# A nanobody against a YafO family toxin

The target is a YafO family toxin from a type II toxin-antitoxin system of Photobacterium, and the binder is a 125-residue nanobody.

Target sequence: MPDDIRIISTKPFRDSFTDDVARDSVKESFLEYKTTNNNIQDGWIFGRDVPYHRPNAVLQAEMQHVHLLTVDSYNEDKQQYNNTSDYHLAYCFNDDQSIYCLLDMLTHEDTESMDIMLNLAELAERFKTHF

Starting nanobody: QVQLQESGGGLVQPGGSLRLSCAASGLPFGAFTMGWFRQAPGKEREFVAMITSSGATTDYADSVKGRFTISRDNGKNTVYLQMDSLKPEDTAVYYCAAQRSLRGVPFTEEKIFSWGQGTQVTVSS

Backbone model:
Amino acid sequence: MPDDIRIISTKPFRDSFTDDVARDSVKESFLEYKTTNNNIQDGWIFGRDVPYHRPNAVLQAEMQHVHLLTVDSYNEDKQQYNNTSDYHLAYCFNDDQSIYCLLDMLTHEDTESMDIMLNLAELAERFKTHF
Amino acid sequence: QVQLQESGGGLVQPGGSLRLSCAASGLPFGAFTMGWFRQAPGKEREFVAMITSSGATTDYADSVKGRFTISRDNGKNTVYLQMDSLKPEDTAVYYCAAQRSLRGVPFTEEKIFSWGQGTQVTVSS
């Protein structure tokens, strides 16, 4: 049974979706990924899950990103790190990993925007200040 | 494997009606905007209709507005296209299409995440 993992989100994450059903699908799959396992037939499957390294502000904010895949794009013969996509969930978490903050949905191209990445780093730092 | 399976096509007289269905598997259906494109012989594939994940927003090509209605049932992972007042110009292969319901990701042929195999609709006397 999942323990007391709490998922919260920012306005950029919520605004990434055209409606709340699409948003909730990502949140529910992410909760399952962090509490049980990374394997549902008709849900999001999570691939590469690593820190962002640039710009330095996102590294300092300890922001992570995880790639979202489906059964067609996920290769069970590869390690999770080697399963990649162009659709990334940016997130961060508190020190004991009891609370996760979903920051935004990004493409690889979006990560080349200084404005996007610096704004998200600011949101991640505010999260870390309060949690 | 992601699968979009259309059904309900066929031959119908002008002024008649058909209902297309597209059953989806292998993707988180609620995370996808669903829709239909069509391709008449010798023509490029064109947009027909789309419906967002919750069903709150729909859009239609001008040529079908008022005659076609798109709907979805997330409990059955199925999207529908009700086609009324059919005209010979509606004759085409109709393709189910899925695209992520993300802001800034258009529902255009070039960006579609997954396609169905197509179902033939023929409107003829």

Numbering runs sequentially along each chain rather than by an antibody scheme. The site includes the target's helix and loop residues from Asp15 to Ala22, a loop around Trp44, another around Thr70, and the strand residues Tyr87 and Met105.

Every structure and every change in binding here comes from computation, with nothing measured at the bench. Each variant is built on, and compared with, the best design so far, called the template.

## The CDR3 loop

Variant 1 is p.Arg103Lys. The binder's Arg103 hydrogen-bonds to the backbone of the target's Asp15 and Phe17, and rests against Ser16 with a backbone-to-backbone bond. It seems that this swap is favorable to predicted binding, and it enters the template. Lys103 keeps the bonds to Asp15 and Ser16, gives up the one to Phe17, and lies along Asp15 through Thr18, while the binder's Phe32 loses contact with the target's Trp44. The slimmer lysine may fit this helix end more closely while still offering a positive charge to its carbonyls.

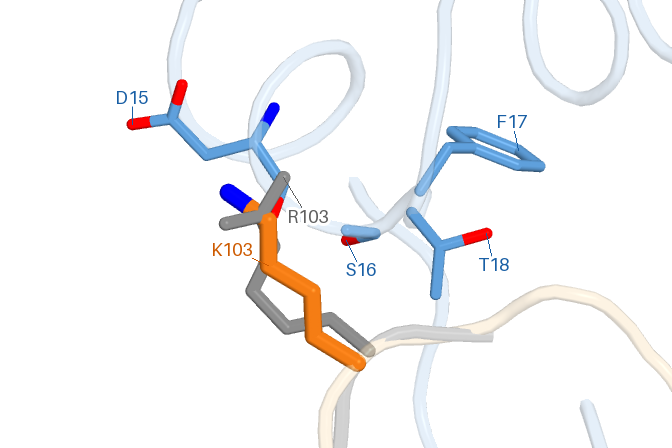
The swap p.Arg103Lys beside target Asp15, Ser16, Phe17 and Thr18, with the old side chain gray, the new one orange and target residues blue. These views use one predicted model apiece and draw its polar contacts as dashes; the description keeps to bonds found in a majority of the models.

Variant 2 is p.Phe113Tyr, at a ring that only grazes the target's Leu69. When you put this swap into the binder, predicted affinity falls, and the template stays. The variant yields no dependable pose, so contacts cannot explain the cost of the added hydroxyl.

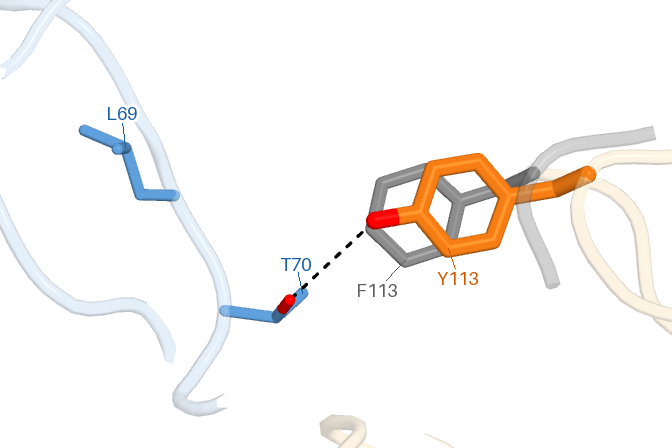
The swap p.Phe113Tyr near target Leu69 and Thr70.

Variant 3 is p.Arg100Leu. In the template, Arg100 just brushes the target's Leu68 and Leu69. Here's the takeaway: modelled binding improves, and the swap is carried forward. Leu100 settles against Leu68. A compact hydrophobic side chain probably suits this nonpolar patch better than a long charged one with no evident partner.

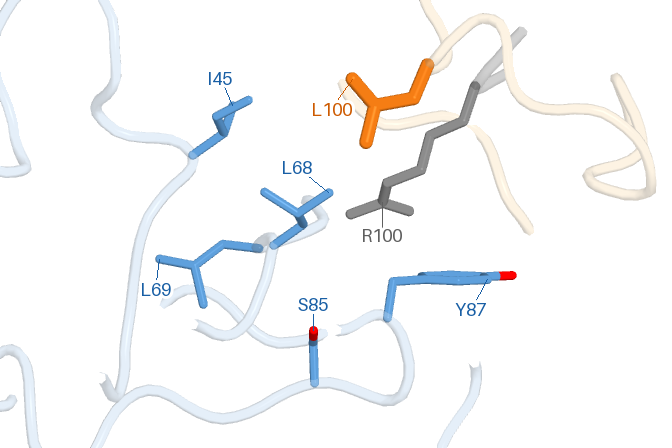
The swap p.Arg100Leu with target Ile45, Leu68, Leu69, Ser85 and Tyr87.

Variant 4 combines p.Leu102Glu and p.Lys111Arg. Leu102 nestles against the target's Phe17 and Met105, while Lys111 hardly reaches its Tyr87. What the pair produces is much weaker predicted binding, and neither swap is kept. The complex cannot be placed reliably. A carboxylate between two hydrophobic residues is a plausible cause, but the effects of the two swaps cannot be separated.

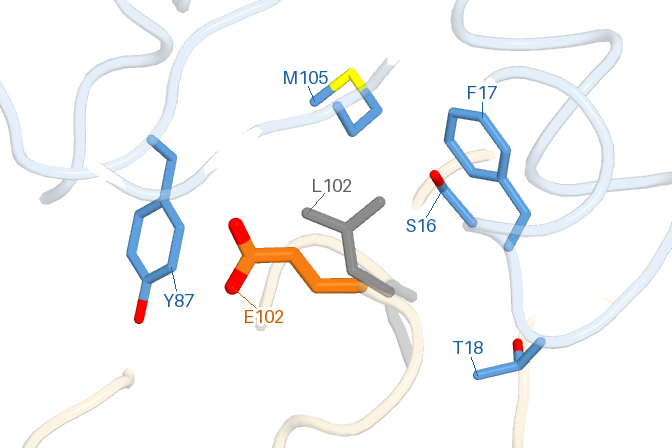
The swap p.Leu102Glu, with the variant laid onto the earlier design's pose, near target Ser16, Phe17, Thr18, Tyr87 and Met105.

Variant 5 combines p.Lys111Gln and p.Phe113Tyr. Lys111 still only skims the target's Tyr87, and Phe113 now leans on Leu69 and Thr70. Should these swaps be adopted, the target is expected to be held more tightly, so both join the template. Gln111 makes only glancing contact with Ser85 and Tyr87. Tyr113 lies against Leu69 and hydrogen-bonds to its backbone, which the phenylalanine side chain cannot do. Yet the same tyrosine fared worse in variant 2, so its value appears to depend on context, perhaps Leu100, Gln111 or both.

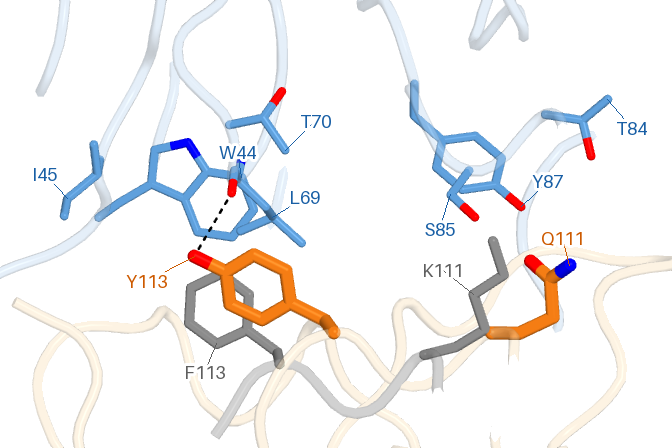
The swaps p.Phe113Tyr and p.Lys111Gln with target Trp44, Ile45, Leu69, Thr70, Thr84, Ser85 and Tyr87.

Variant 6 is p.Glu109Ala, at a residue with no consistent target contact. As a variant of the template, it is predicted to be about as effective a binder, and the template is unchanged. Ala109 also stays clear of the target, which likely explains why removing the charge matters so little.

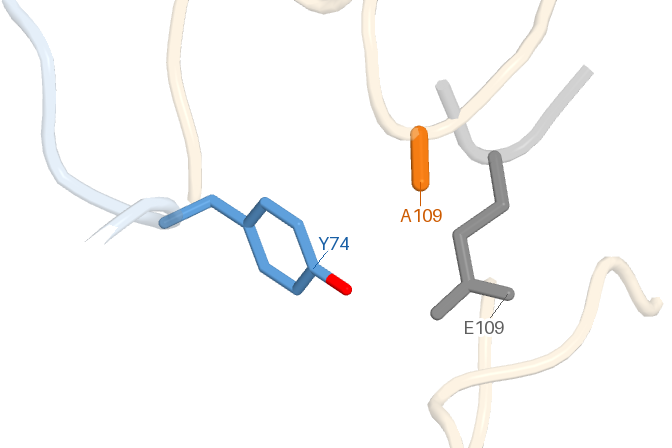
The swap p.Glu109Ala, shown with target Tyr74.

## CDR2, CDR1 and the CDR3 flank

Variant 7 is p.Ser53Thr in CDR2, where the serine sits against the target's Val21 and Ala22. It seems that this swap is strongly unfavorable to predicted binding, and it is dropped. Thr53 retains both contacts and even adds a hydrogen bond to Asp19. However, the binder's Ser54 parts from the target's Val21, and its Pro28 from the target's Ser29. The extra methyl may nudge the binder away from the helix, at a cost that one new bond does not repay.

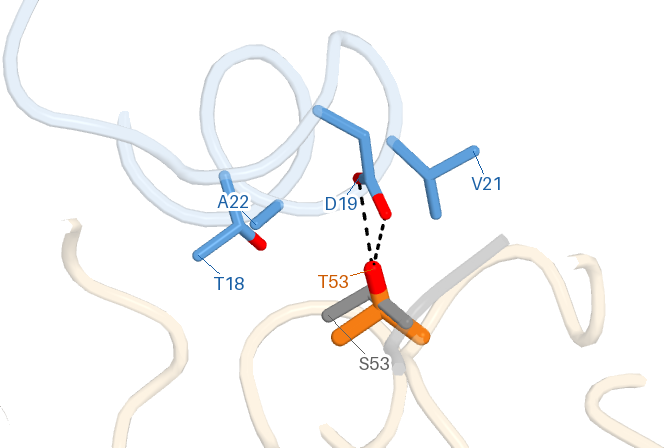
The swap p.Ser53Thr with target Thr18, Asp19, Val21 and Ala22.

Variant 8 combines p.Gly26Leu in CDR1 and p.Val105Ser in CDR3. Gly26 lightly touches the target's Asp42, Gly43 and Trp44, and the binder's Val105 rests on Tyr87. When you put both swaps into the binder, predicted affinity rises, and this becomes the template. Leu26 meets the target's Ile45 and forms a backbone-to-backbone bond with Gln41, whereas Ser105 has no lasting contact. The framework's Gln3 now touches the target's Val71 and bonds to its backbone. The binder's Ser101 trades a contact with Thr18 for another hydrogen bond to it, and Ser54 loses its side-chain bond and contact with Asp19. Better anchoring around CDR1 could explain the gain, although neither swap is tested alone.

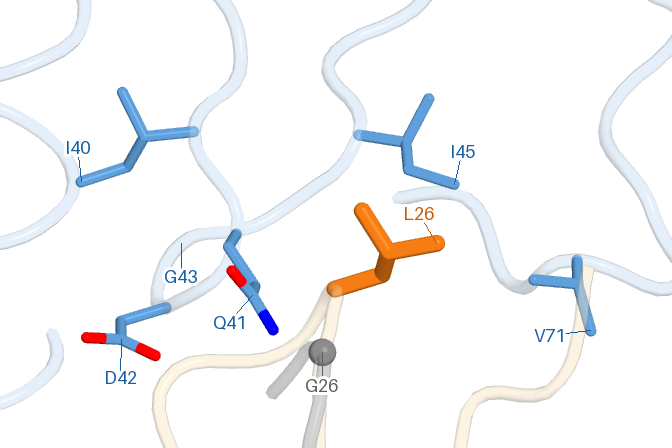
The swap p.Gly26Leu with target Ile40, Gln41, Asp42, Gly43, Ile45 and Val71.

## The base and tip of CDR3, and the neighboring loops

Variant 9 is p.Tyr113Leu. In this template, Tyr113 hydrogen-bonds to the target's Trp44 and the backbone of Leu68 and Leu69, and lies against Thr70 and Tyr87. Here's the takeaway: computed binding deteriorates, so tyrosine stays. Leu113 keeps only the Thr70 contact, and smaller shifts include the return of the bond from the binder's Ser54 to Asp19. Hydrophobic bulk alone apparently cannot replace a ring tipped with a hydroxyl.

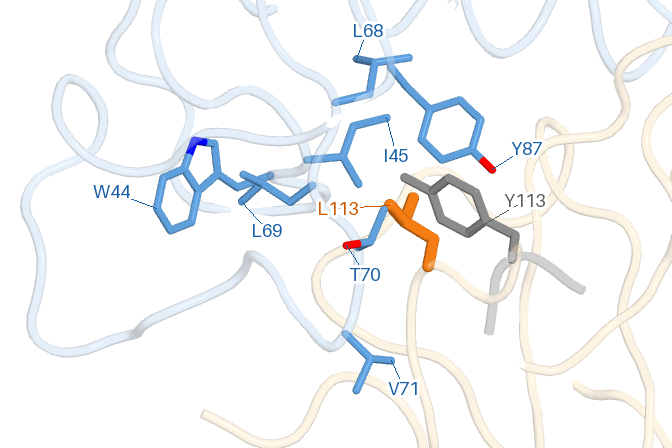
The swap p.Tyr113Leu with target Trp44, Ile45, Leu68, Leu69, Thr70, Val71 and Tyr87.

Variant 10 combines p.Gly30Met and p.Leu102Gly. Gly30 is at the fringe of the target's Val21, Ala22 and Ser25, and Leu102 fits against Ser16, Phe17 and Met105. What these swaps produce is far weaker modelled binding, and both are set aside. No trustworthy pose emerges. Glycine may leave the hydrophobic patch empty and loosen the loop, methionine may crowd the helix, or both may contribute.

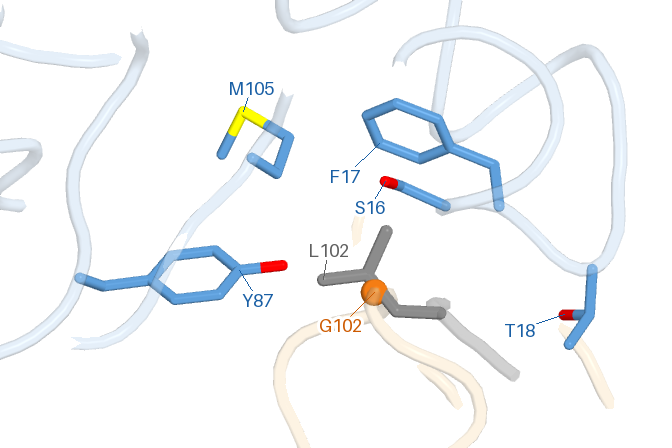
The swap p.Leu102Gly with target Ser16, Phe17, Thr18, Tyr87 and Met105.

Variant 11 is p.Tyr113Trp, again replacing the tyrosine that bonds to the target's Trp44, Leu68 and Leu69. Should it be adopted, the target is predicted to be held much more weakly, so the template stands. Trp113 touches Trp44, Thr70 and Tyr87 but makes none of those bonds. The binder's Gln3 loses its bond to Val71, Leu100 leaves Tyr87 and Pro28 leaves Ser29, despite a few new contacts elsewhere. The larger ring probably displaces its neighbors as well as lacking the hydroxyl.

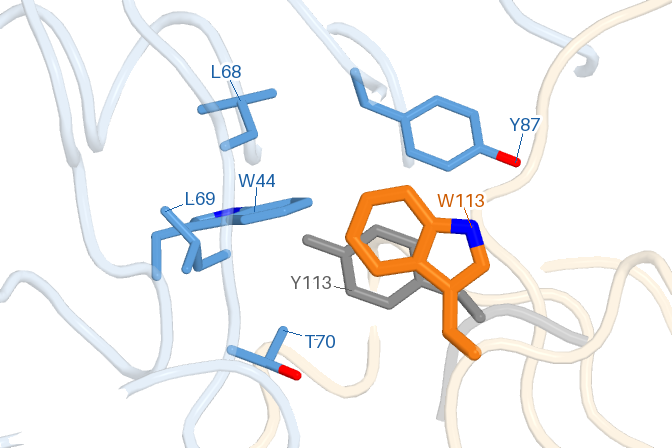
The swap p.Tyr113Trp with target Trp44, Leu68, Leu69, Thr70 and Tyr87.

Variant 12 is p.Leu102Asn, changing only the leucine that contacts the target's Ser16, Phe17 and Met105. As a variant of the template, it is a far weaker predicted binder and is not kept. Its position on the target is unresolved. Asparagine is close to leucine in size but polar, which suggests that this spot needs hydrophobic character. That reading also fits the variants containing glutamate or glycine here.

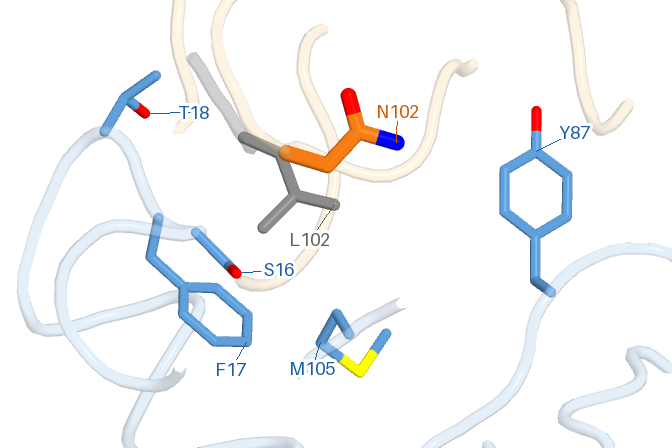
The swap p.Leu102Asn with target Ser16, Phe17, Thr18, Tyr87 and Met105.

Variant 13 combines p.Leu26Ala and p.Ser54Phe. Leu26 touches the target's Ile45 and pairs backbones with Gln41, while Ser54 touches Val21 and bonds through its backbone to Asp19. It seems that this pair is highly unfavorable to predicted binding, and the template remains. The pose shifts, and Ala26 merely brushes Gly43 and Trp44. Phe54 keeps the backbone bond and lies against Asp19 and Val21. CDR3 gains some contacts, but the binder's Gln3 lets go of Val71 and Phe32 of Trp44. Either the lost leucine or the added bulk could be responsible.

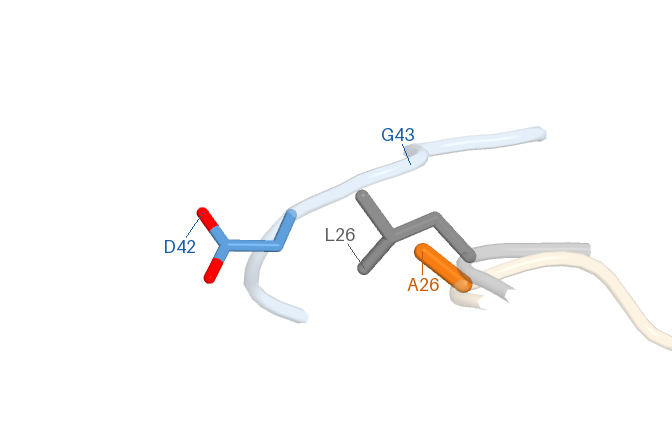
The swap p.Leu26Ala, with the old binder laid onto the new pose, near target Asp42 and Gly43.

Variant 14 combines p.Pro28Val and p.Ser53Lys. Pro28 tucks against the target's Ser29, Gly43 and Trp44, and Ser53 against Val21 and Ala22. When you put these into the binder, predicted affinity falls sharply, and neither is retained. There is no credible pose to inspect. Valine may relax a loop shape that proline holds, and lysine may be too large where even threonine was costly, but their shares are unknown.

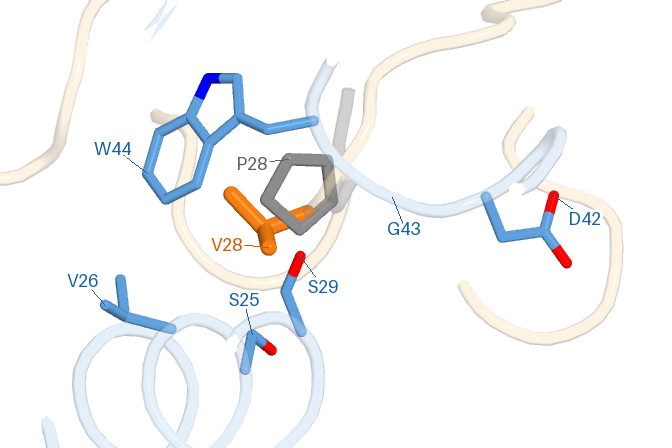
The swap p.Pro28Val, with the variant laid onto the earlier design's pose, near target Ser25, Val26, Ser29, Asp42, Gly43 and Trp44.

Variant 15 is p.Tyr113Ser, at the tyrosine lying between the target's Trp44, Tyr87 and the Leu68 to Thr70 stretch. Here's the takeaway: predicted binding deteriorates, and the swap is left out. Ser113 touches only Thr70. The binder's Phe32 and Leu100 both lose Trp44, although Ser114 gains a bond to the Val71 backbone. Serine has a hydroxyl, but presumably lacks the reach to put it where tyrosine does.

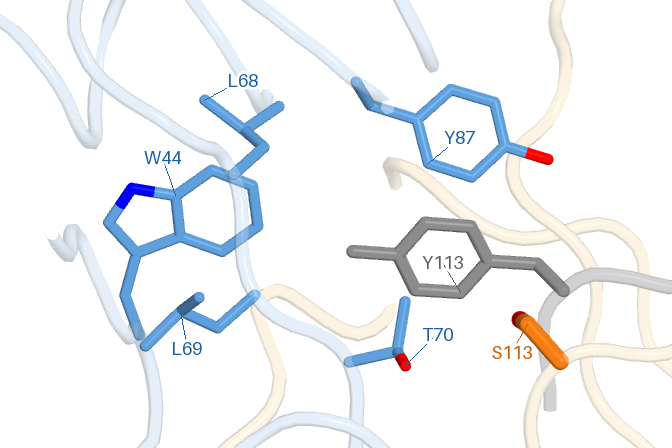
The swap p.Tyr113Ser with target Trp44, Leu68, Leu69, Thr70 and Tyr87.

## What the target wants

The best design is variant 8, which carries p.Gly26Leu, p.Arg100Leu, p.Arg103Lys, p.Val105Ser, p.Lys111Gln and p.Phe113Tyr. Its predicted binding is far better than that of the starting nanobody, and its interface is modelled with confidence.

Final nanobody: QVQLQESGGGLVQPGGSLRLSCAASLLPFGAFTMGWFRQAPGKEREFVAMITSSGATTDYADSVKGRFTISRDNGKNTVYLQMDSLKPEDTAVYYCAAQLSLKGSPFTEEQIYSWGQGTQVTVSS

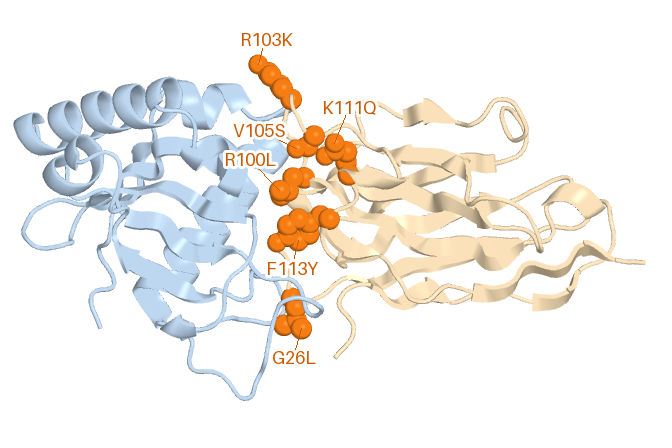
The whole final complex, with the target pale blue, the binder pale orange and the side chains that differ from the start as orange spheres.

The predictions favor a CDR3 with two hydrophobic anchors: Leu100 against the target's Trp44, Tyr87 and Met105, and Leu102 against Phe17 and Met105. Beside them, the binder's Ser101 and Lys103 bond to the target backbone between Asp15 and Thr18, with lysine preferred to arginine. In this setting, position 113 favors tyrosine, whose ring carries a hydroxyl toward Trp44 and the backbone of Leu68 and Leu69.

Outside CDR3, the predictions favor a small serine at 53, facing the target's Val21 and Ala22. The binder's Leu26, Pro28 and Ser54 also make contacts worth preserving, though the evidence for each comes from paired swaps. Glu109 appears dispensable. The changes to avoid are a polar residue at 102, extra bulk at 53, arginine at 100, and replacements for Tyr113 that give up its hydrogen bonds.